# Edits to an antibody Fv against a bacterial Hpt domain-containing protein

Target, an Hpt domain-containing protein from bacteria: MDFSVPAQRLGLEIEEYIDLIELFLETSETDISGMEKAAVVSDYAALAERSHSLKGSSGNLGLNEIYEKAKQIEANARNNSLEGLDNLLLHIKQQVVAITDSVKAQA

Starting Fv, with heavy (HC) and light (LC) chains each numbered sequentially: VH: DVQLQESGPGLVKPSQSLSLTCSVTGYSGNIVVLLNWIRQFPGNKLEWMGYIYSLGTISYNPSLKNRVSITRDTSKNQFFLKLNSVTAEDTARYYCTRQARGEEYWGQGTLVTVSA VL: DIVMTQSQKFMSTSVGDRVSITCKASQNVGRYLAWYQQKPGQSPKLLIYSATNRRTGVPDRFTGSGSGTDFTLTINNMKSEDLADYFCQQQYSNSFTFGAGTKLELK

Predicted starting complex, target first:
């Protein structure tokens, strides 16, 4: 993943952007785990709250694929729907892995 | 209709590993699923051993985490328990369970006796 | 670990009675509390999830209540088929824990 484009759009040095990405990776693990927990008991309010948090943090960093999927999960949760949740979460998890690998490659 | 069946050896010697398979049938697709291993001791005490989510997130009972591992084979709709270094205190009925969307299914359980 | 305490190991009751079984968590578990029924020779069965939600097919004489640390399973108009062991379990943390159980017996 090329971090230079989103860093430039935010007016950040690439090292500053990577520091924010590392923080994002820590908090996204909690949000994803919370979404899985909420899903198994159909806690739509908790699902909406966790996905809203991930939407905000990913959006602030220009992580558009994660942002759009978190937005969809939030919209579905607010309509009491788990439609497509496993596929949306799988894609988010795959993106988080790809970001993690990109951070490691730049160290 | 979802059904779970535990399988594995009923007798294990102390210091060896206990290995169990949970086979899941009749499932509906494409939802977030939580799979657990739970055991019940003589005297009816229940102990949660660990879980794996359908998307791979794992957690173990801290009292067991150095001895326990849970894995899955998604192509066969199976998940597995391995418990290392067993003692007589690991004698229990072992259950697998599946949780999704406020529903929960249990297998019949399989008795595992740890004895010399 | 979060300790789940069912203070009464045994409860004596009669057919037709209202029975309340309690469960106390050592920490706030929100609404992530399940109740199980187990009859001799059978696997445990889920009765209540998320503290108050009856599983499909559970008779409405079973009612779950509480949140946070104090939870109650109430059986109105107790029937002979309700004689069983009852367990609570928290599903809030990443390490689920059960109560020790309450055995419901005829007086």
């Amino acid at each position: 993943m090329d971090f230079s484009v989103p860093a430039q759009r935010l007016g950040l040095e690439i090292e500053e952007y990577i520091d924010l990405i590392e923080l994002f990776l820590e908090t996204s693990e909690t949000d994803i785990s919370g979404m899985e927990k909420a899903a198994v008991v159909s806690d739509y309010a908790a699902l909406a709250e966790r996905s809203h948090s991930l939407k905000g943090s990913s959006g602030n960093l220009g992580l558009n694929e994660i942002y759009e999927k978190a937005k969809q999960i939030e919209a579905n949760a607010r309509n009491n729907s788990l439609e497509g949740l496993d596929n949306l979460l799988l894609h988010i998890k795959q993106q988080v892995v790809a970001i993690t690998d990109s951070v490691k490659a730049q160290a | 209709d979802v059904q779970l069946q535990e399988s594995g050896p009923g007798l294990v010697k102390p210091s060896q590993s206990l290995s169990l398979t949970c086979s899941v049938t009749g499932y509906s697709g494409n939802i977030v699923v939580l799979l657990n291993w739970i055991r019940q001791f003589p005297g009816n005490k229940l102990e949660w051993m660990g879980y794996i989510y359908s998307l791979g997130t794992i957690s173990y009972n801290p009292s067991l985490k150095n001895r326990v591992s849970i894995t899955r084979d998604t192509s066969k709709n199976q998940f597995f328990l391995k418990l290392n270094s067993v003692t007589a205190e690991d004698t229990a009925r072992y259950y697998c369970t599946r949780q999704a969307r406020g529903e929960e299914y249990w297998g019949q359980g399989t008795l595992v006796t740890v004895s010399a | 670990d979060i300790v789940m305490t069912q203070s009464q190991k045994f409860m004596s009751t009669s057919v037709g009675d209202r029975v309340s079984i309690t469960c106390k968590a050592s920490q706030n578990v929100g609404r992530y509390l399940a109740w199980y029924q187990q009859k001799p020779g059978q696997s445990p069965k889920l009765l209540i999830y998320s503290a108050t939600n009856r599983r499909t097919g559970v008779p409405d004489r079973f009612t779950g209540s509480g949140s946070g640390t104090d939870f109650t399973l109430t059986i109105n108009n107790m029937k002979s088929e309700d004689l069983a062991d009852y367990f609570c379990q928290q599903q809030y943390s990443n390490s689920f824990t059960f109560g020790a159980g309450t055995k419901l017996e005829l007086k």

All structures and outcomes described here come from computation, and none has been measured experimentally.

1. The variant with isoleucine in place of HC Val32 is classed as affinity-enhancing in the prediction. Both side chains of this CDR-H1 residue rest against Glu36, Ala39, Leu85 and Asp86 of the target. Since the partners are unchanged, the extra methylene probably fills the same largely nonpolar space more completely. The edit is kept, and this variant becomes the best design so far.

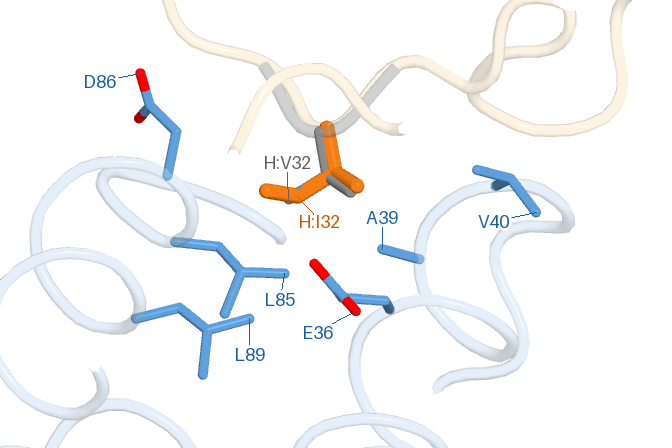
Isoleucine in place of HC Val32 near target Glu36, Ala39, Leu85 and Asp86, with the old side chain in gray, the new one in orange and target residues in blue. The close-ups each come from a single predicted structure, whose polar contacts are dashed; the discussion ignores those that don't recur across predictions.

2. The variant with glutamate in place of HC Arg101 shows better predicted binding. Before and after, this CDR-H3 residue forms a main-chain hydrogen bond with the backbone of target Val40 and lies against target Leu82. The contacts therefore do not explain the gain, although a shorter side chain or the removal of positive charge may contribute. HC Glu101 is carried forward alongside HC Ile32.

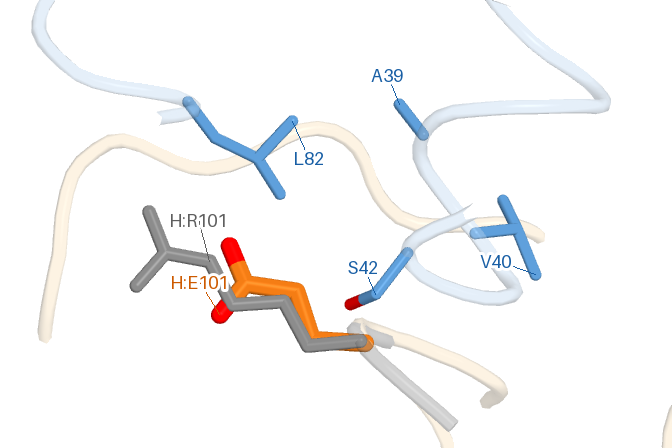
Glutamate in place of HC Arg101, with target Ala39, Val40, Ser42 and Leu82.

3. The outcome of valine in place of HC Ile31 and tyrosine in place of HC Leu34 is a large predicted loss of binding. In the best design so far, HC Ile31 only grazes target Asp86, while HC Leu34 presses on target Val40. The variant cannot be placed reliably on the target. Crowding of Val40 by the aromatic ring is plausible, but the edits are not separated, and both are discarded.

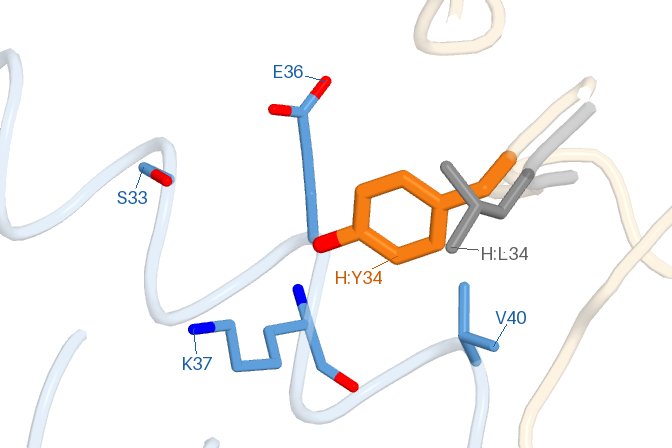
Tyrosine in place of HC Leu34, laid onto the earlier design's pose, with target Ser33, Glu36, Lys37 and Val40.

4. With aspartate in place of HC Tyr53 and phenylalanine in place of HC Leu55, predicted binding is reduced. In CDR-H2, the tyrosine covers target Glu36 and Val40, whereas the aspartate brings a like charge close to Glu36. The phenylalanine retains the leucine's packing on target Leu89, Leu90 and Lys93 and also reaches Glu36 and Asp86, but lacks its backbone hydrogen bond to Lys93. HC Thr57 also loses its hydrogen bond to target Glu36. New LC contacts with target Lys37 and Val41 do not compensate. Repulsion is a likely contributor, though neither edit is isolated and neither is kept.

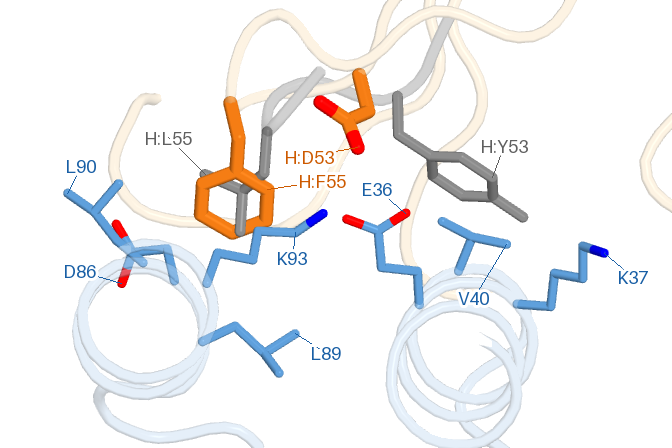
Aspartate in place of HC Tyr53 and phenylalanine in place of HC Leu55, with target Glu36, Val40, Leu89, Leu90 and Lys93.

5. Isoleucine in place of HC Leu34 is predicted to be strongly affinity-reducing. Either isomer touches target Val40. Elsewhere, LC Tyr32 loses contact with target Lys37, while HC Tyr53 and LC Asn94 gain it. These exchanges hardly explain so large a loss, which suggests that the exact shape of the side chain beside Val40 matters. Leucine is retained.

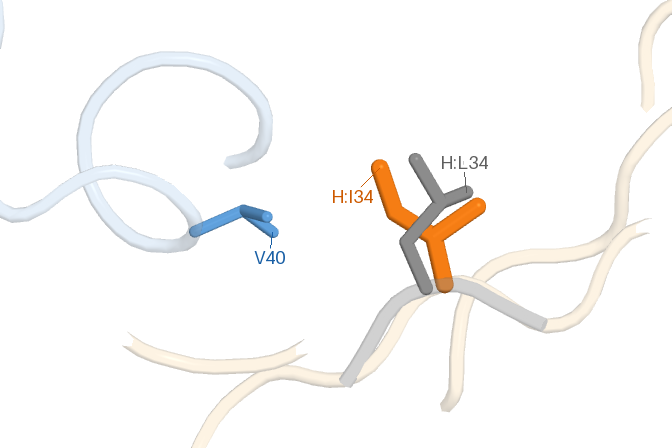
Isoleucine in place of HC Leu34, with target Val40.

6. The variant with glutamate in place of HC Leu55 shows much poorer predicted binding. The glutamate forms a salt bridge with target Lys93, but gives up the packing on target Leu89 and Leu90 and the backbone hydrogen bond, and sits near the like charge of target Glu36. HC Ile32 also loses contact with Glu36. An ion pair appears to be a poor exchange for covering this hydrophobic patch, and the edit is dropped.

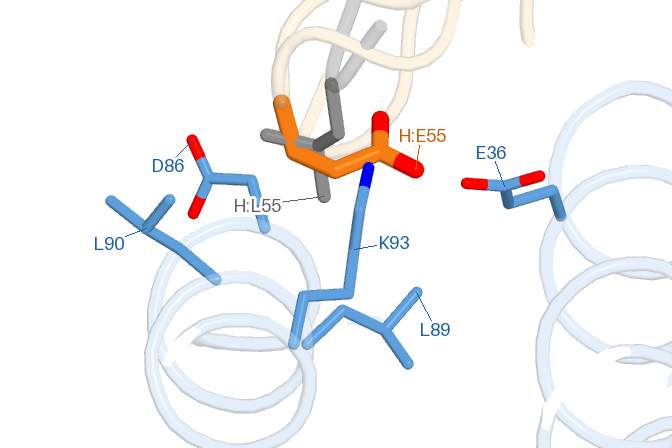
Glutamate in place of HC Leu55, with target Glu36, Leu89, Leu90 and Lys93.

7. The outcome of glutamine in place of HC Glu101 is no real change in predicted binding. The backbone hydrogen bond to target Val40 and the contact with target Leu82 both persist. Because the neutral amide does about as well as the acid, the gain in variant 2 probably comes from removing arginine more than from adding negative charge. Glutamate stays.

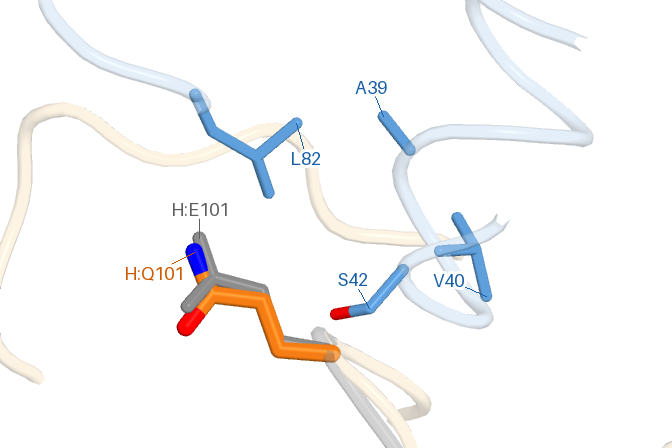
Glutamine in place of HC Glu101, with target Ala39, Val40, Ser42 and Leu82.

8. With tryptophan in place of HC Ala100, predicted binding is greatly reduced. The alanine makes only marginal contact with target Val40, and the variant yields no dependable model of the complex. The indole may lack room, or may distort the CDR-H3 backbone that bonds to Val40 through the next residues along. A light contact need not mean free space, and alanine is retained.

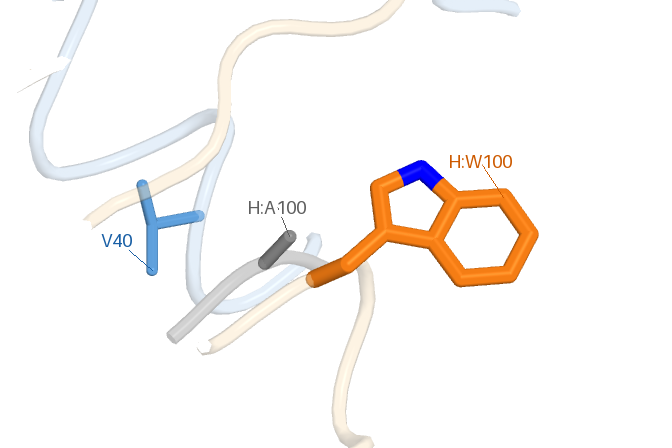
Tryptophan in place of HC Ala100, with target Val40.

9. Methionine in place of HC Leu55, together with serine in place of HC Gln99, is classed as affinity-reducing in the prediction. The Fv shifts on the target, and the methionine meets Asp86 instead of the leucine's partners Leu89, Leu90 and Lys93. The serine packs against target Val40, which the glutamine only brushes, but HC Ile32 leaves target Glu36 and LC Tyr32 leaves target Lys37. Uncovering the hydrophobic patch may be the main cost, although either edit could cause the shift. Neither is kept.

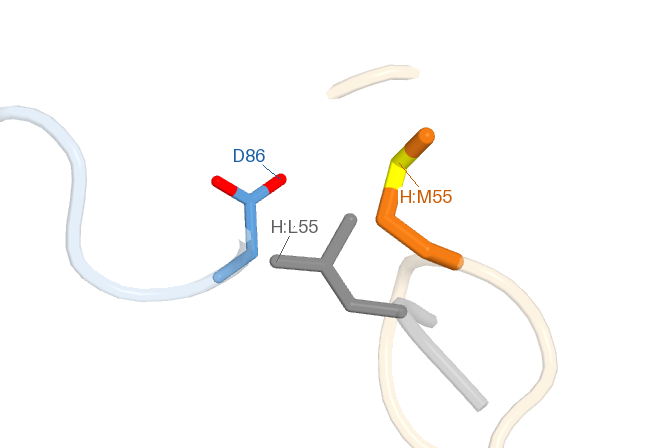
Methionine in place of HC Leu55, with the old binder laid onto the new pose and target Asp86 drawn.

10. The variant with valine in place of both HC Ile32 and HC Gln99 shows much poorer predicted binding. No credible binding position emerges. The first edit undoes the gain of variant 1, but valine at that position is compatible with a bound complex in the starting design. Suspicion therefore falls on the β-branched residue at HC position 99, close to target Val40, or on the combination. Both edits are discarded.

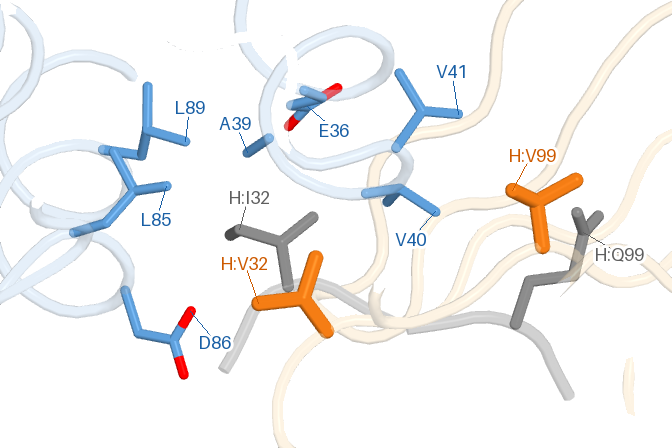
Valine in place of HC Ile32 and HC Gln99, with target Glu36, Ala39, Val40, Leu85 and Asp86.

11. The outcome of glutamate in place of LC Tyr32 is a large loss of predicted binding. The CDR-L1 tyrosine lies against target Lys37, whereas the glutamate ends up near the like-charged target Asp43. The Fv moves: HC Ile32 trades target Glu36 and Asp86 for Val40 and Leu82, HC Leu34 picks up target Lys37, and HC Tyr53 leaves target Val40. Repulsion and the missing ring probably unsettle the interface together. Tyrosine stays.

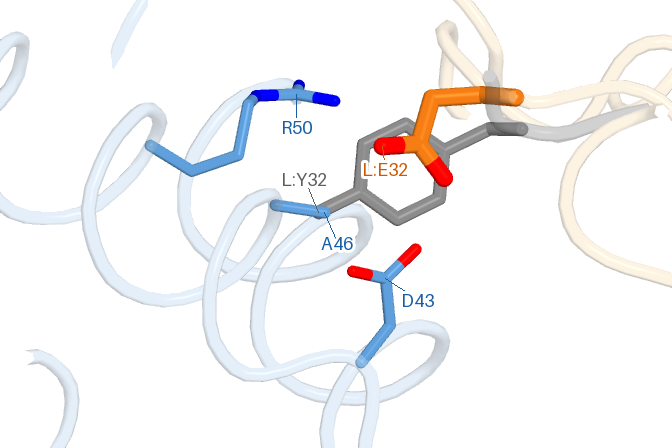
Glutamate in place of LC Tyr32, with the old binder laid onto the new pose and target Asp43, Ala46 and Arg50 drawn.

12. With glutamine in place of HC Gly56 and tyrosine in place of HC Thr57, predicted binding is greatly reduced. The glycine skims target Lys93 and the glutamine skims target Asp86. The threonine hydrogen-bonds to target Glu36 and Lys93, while the tyrosine bonds to the backbone of Leu90 and leans on Leu90 and Lys93. The Fv is displaced, gaining hydrogen bonds from HC Tyr51 to target Glu36 and from HC Ser54 to target Asp86. However, HC Ile32 loses both those partners and HC Leu55 loses target Leu89. The added bulk seems to disturb the established packing, and neither edit is kept.

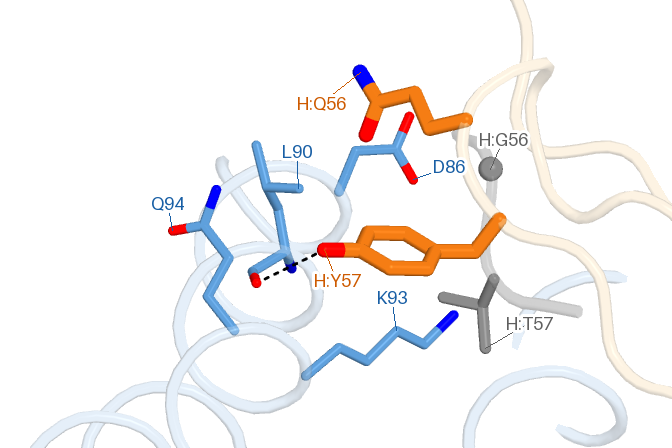
Glutamine in place of HC Gly56 and tyrosine in place of HC Thr57, with the old binder laid onto the new pose and target Asp86, Leu90, Lys93 and Gln94 drawn.

13. Glutamine in place of HC Leu55, combined with lysine in place of LC Gln91, is predicted to be strongly affinity-reducing. The position of the Fv becomes too uncertain for new contacts to be read. One edit makes polar the residue covering target Leu89 and Leu90, and the other puts a positive charge at a site that lightly touches target Lys37. Either could be responsible, and both are dropped.

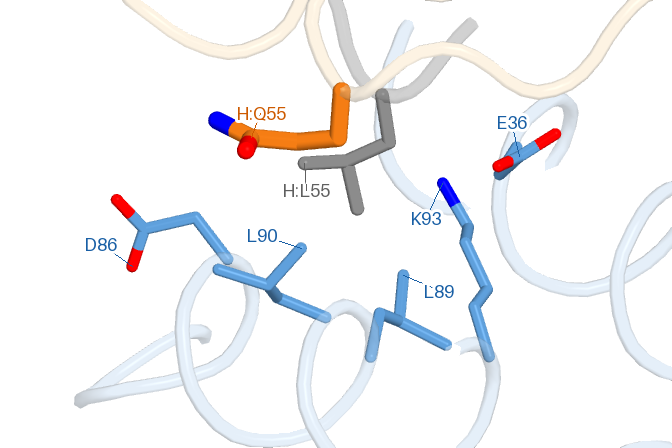
Glutamine in place of HC Leu55, with target Glu36, Leu89, Leu90 and Lys93.

14. The variant with valine in place of HC Leu34 and phenylalanine in place of HC Tyr53 shows better predicted binding. Valine preserves the contact with target Val40, and phenylalanine adds target Lys37 to the tyrosine's partners Glu36 and Val40. LC Tyr32 now reaches target Val41, while LC Asn94 hydrogen-bonds to target Lys37 and LC Phe96 packs against it. These LC contacts also arise in variant 4, so they are insufficient alone. Slightly trimming both side chains may let the target helix seat more closely, and β-branching by itself seems not to explain variant 5. Neither edit can take sole credit, and both join the best design so far.

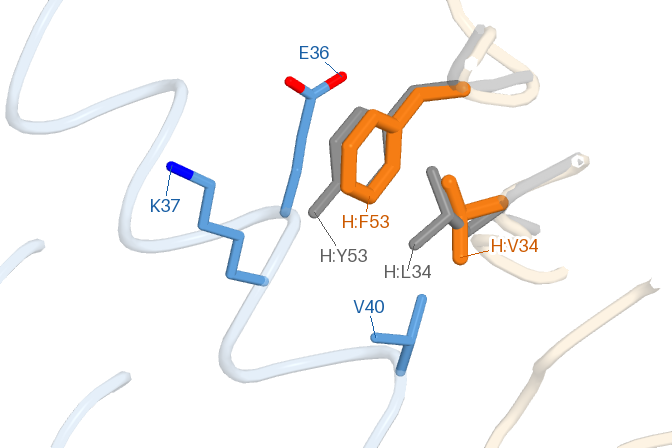
Valine in place of HC Leu34 and phenylalanine in place of HC Tyr53, with target Glu36, Lys37 and Val40.

15. The outcome of aspartate in place of HC Phe53 and valine in place of HC Leu55 is a large predicted loss of binding. No trustworthy arrangement of the complex is found. The edits remove the ring covering target Glu36, Lys37 and Val40, and shorten the side chain reaching target Leu89, Leu90 and Lys93. The aspartate may again repel Glu36, as suggested by variant 4, but its share is unknown. Neither edit is kept.

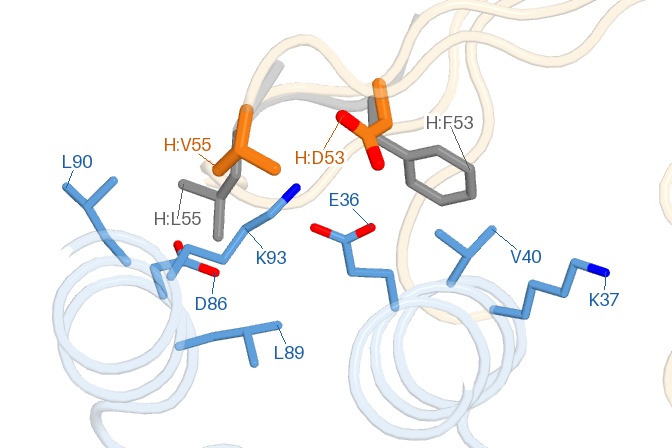
Aspartate in place of HC Phe53 and valine in place of HC Leu55, with target Glu36, Lys37, Val40, Leu89, Leu90 and Lys93.

16. With alanine in place of LC Tyr92, predicted binding is essentially unchanged. The CDR-L3 tyrosine has a backbone hydrogen bond to target Lys37, while the alanine makes only faint contact with it. The ring appears to add little, and other LC contacts with Lys37 may cushion the loss of the bond. With no gain on offer, tyrosine stays.

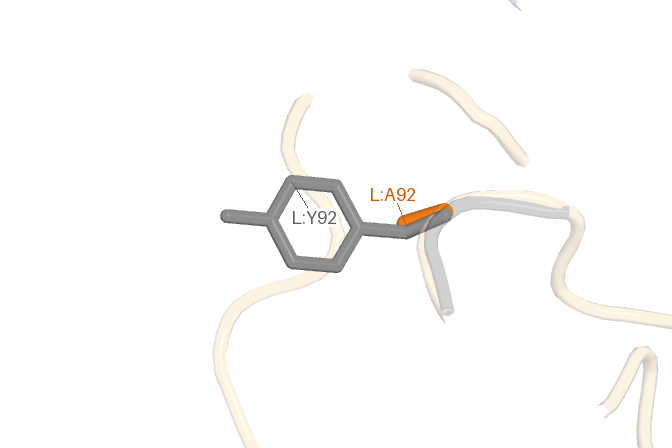
Alanine in place of LC Tyr92, with no target residue close enough to be drawn.

17. Phenylalanine in place of HC Glu101, together with tyrosine in place of LC Asn94, is classed as strongly affinity-reducing in the prediction. The variant finds no convincing position on the target. Aromatic rings replace both the residue bonded to the backbone of target Val40 and the amide bonded to target Lys37. Crowding at either site is possible, but the edits cannot be told apart, and both are discarded.

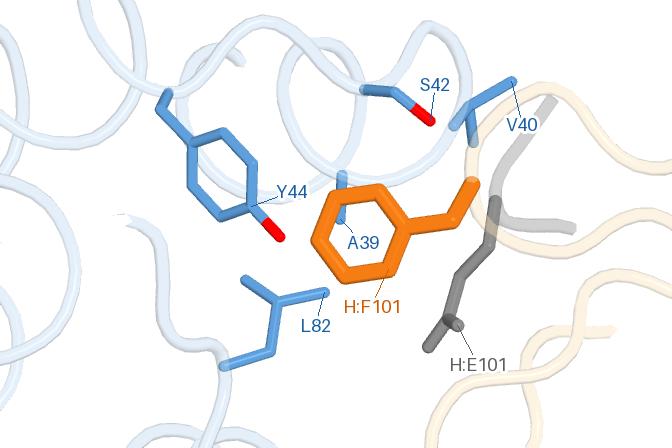
Phenylalanine in place of HC Glu101, with target Val40, Ser42, Tyr44 and Leu82.

The best design overall is variant 14, which carries HC Ile32, Val34, Phe53 and Glu101. It is predicted to bind far better than the starting design, and its interface is modelled with confidence.

Final sequence: VH: DVQLQESGPGLVKPSQSLSLTCSVTGYSGNIIVVLNWIRQFPGNKLEWMGYIFSLGTISYNPSLKNRVSITRDTSKNQFFLKLNSVTAEDTARYYCTRQAEGEEYWGQGTLVTVSA VL: DIVMTQSQKFMSTSVGDRVSITCKASQNVGRYLAWYQQKPGQSPKLLIYSATNRRTGVPDRFTGSGSGTDFTLTINNMKSEDLADYFCQQQYSNSFTFGAGTKLELK

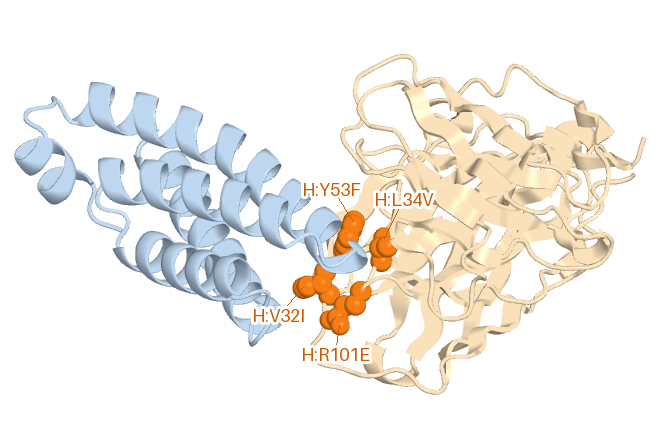
The whole final complex, with the target in pale blue, the binder in pale orange and the side chains that differ from the start as orange spheres.

Against this target, the predictions favor close-fitting nonpolar side chains across the helical surfaces from Glu36 to Val41 and from Leu85 to Lys93. They favor isoleucine at HC position 32 against target Ala39 and Leu85, the pairing of HC Val34 and Phe53 around target Val40, and HC Leu55 over target Leu89 and Leu90. Every variant lacking that leucine fares worse, though most also carry a second edit.

Polar contacts complete the modelled interface. HC Thr57 bonds to target Glu36 and Lys93, and the backbone of HC Glu101 and Gly102 holds target Val40, with glutamate or glutamine preferred to arginine at position 101. LC Tyr32 and Tyr49 cover target Val41, the former also bonding to target Asp43. CDR-L3 surrounds target Lys37 through LC Asn94, LC Phe96 and backbone hydrogen bonds, while the ring of LC Tyr92 appears dispensable.

The predictions disfavor acidic side chains facing target Glu36 or Asp43, a salt bridge gained at the expense of hydrophobic packing, isoleucine at HC position 34 and tryptophan at HC position 100. Less certainly, because the edits come in pairs, they also disfavor replacing HC Gln99 and adding bulk at HC positions 34, 56, 57 and 101 or LC position 94.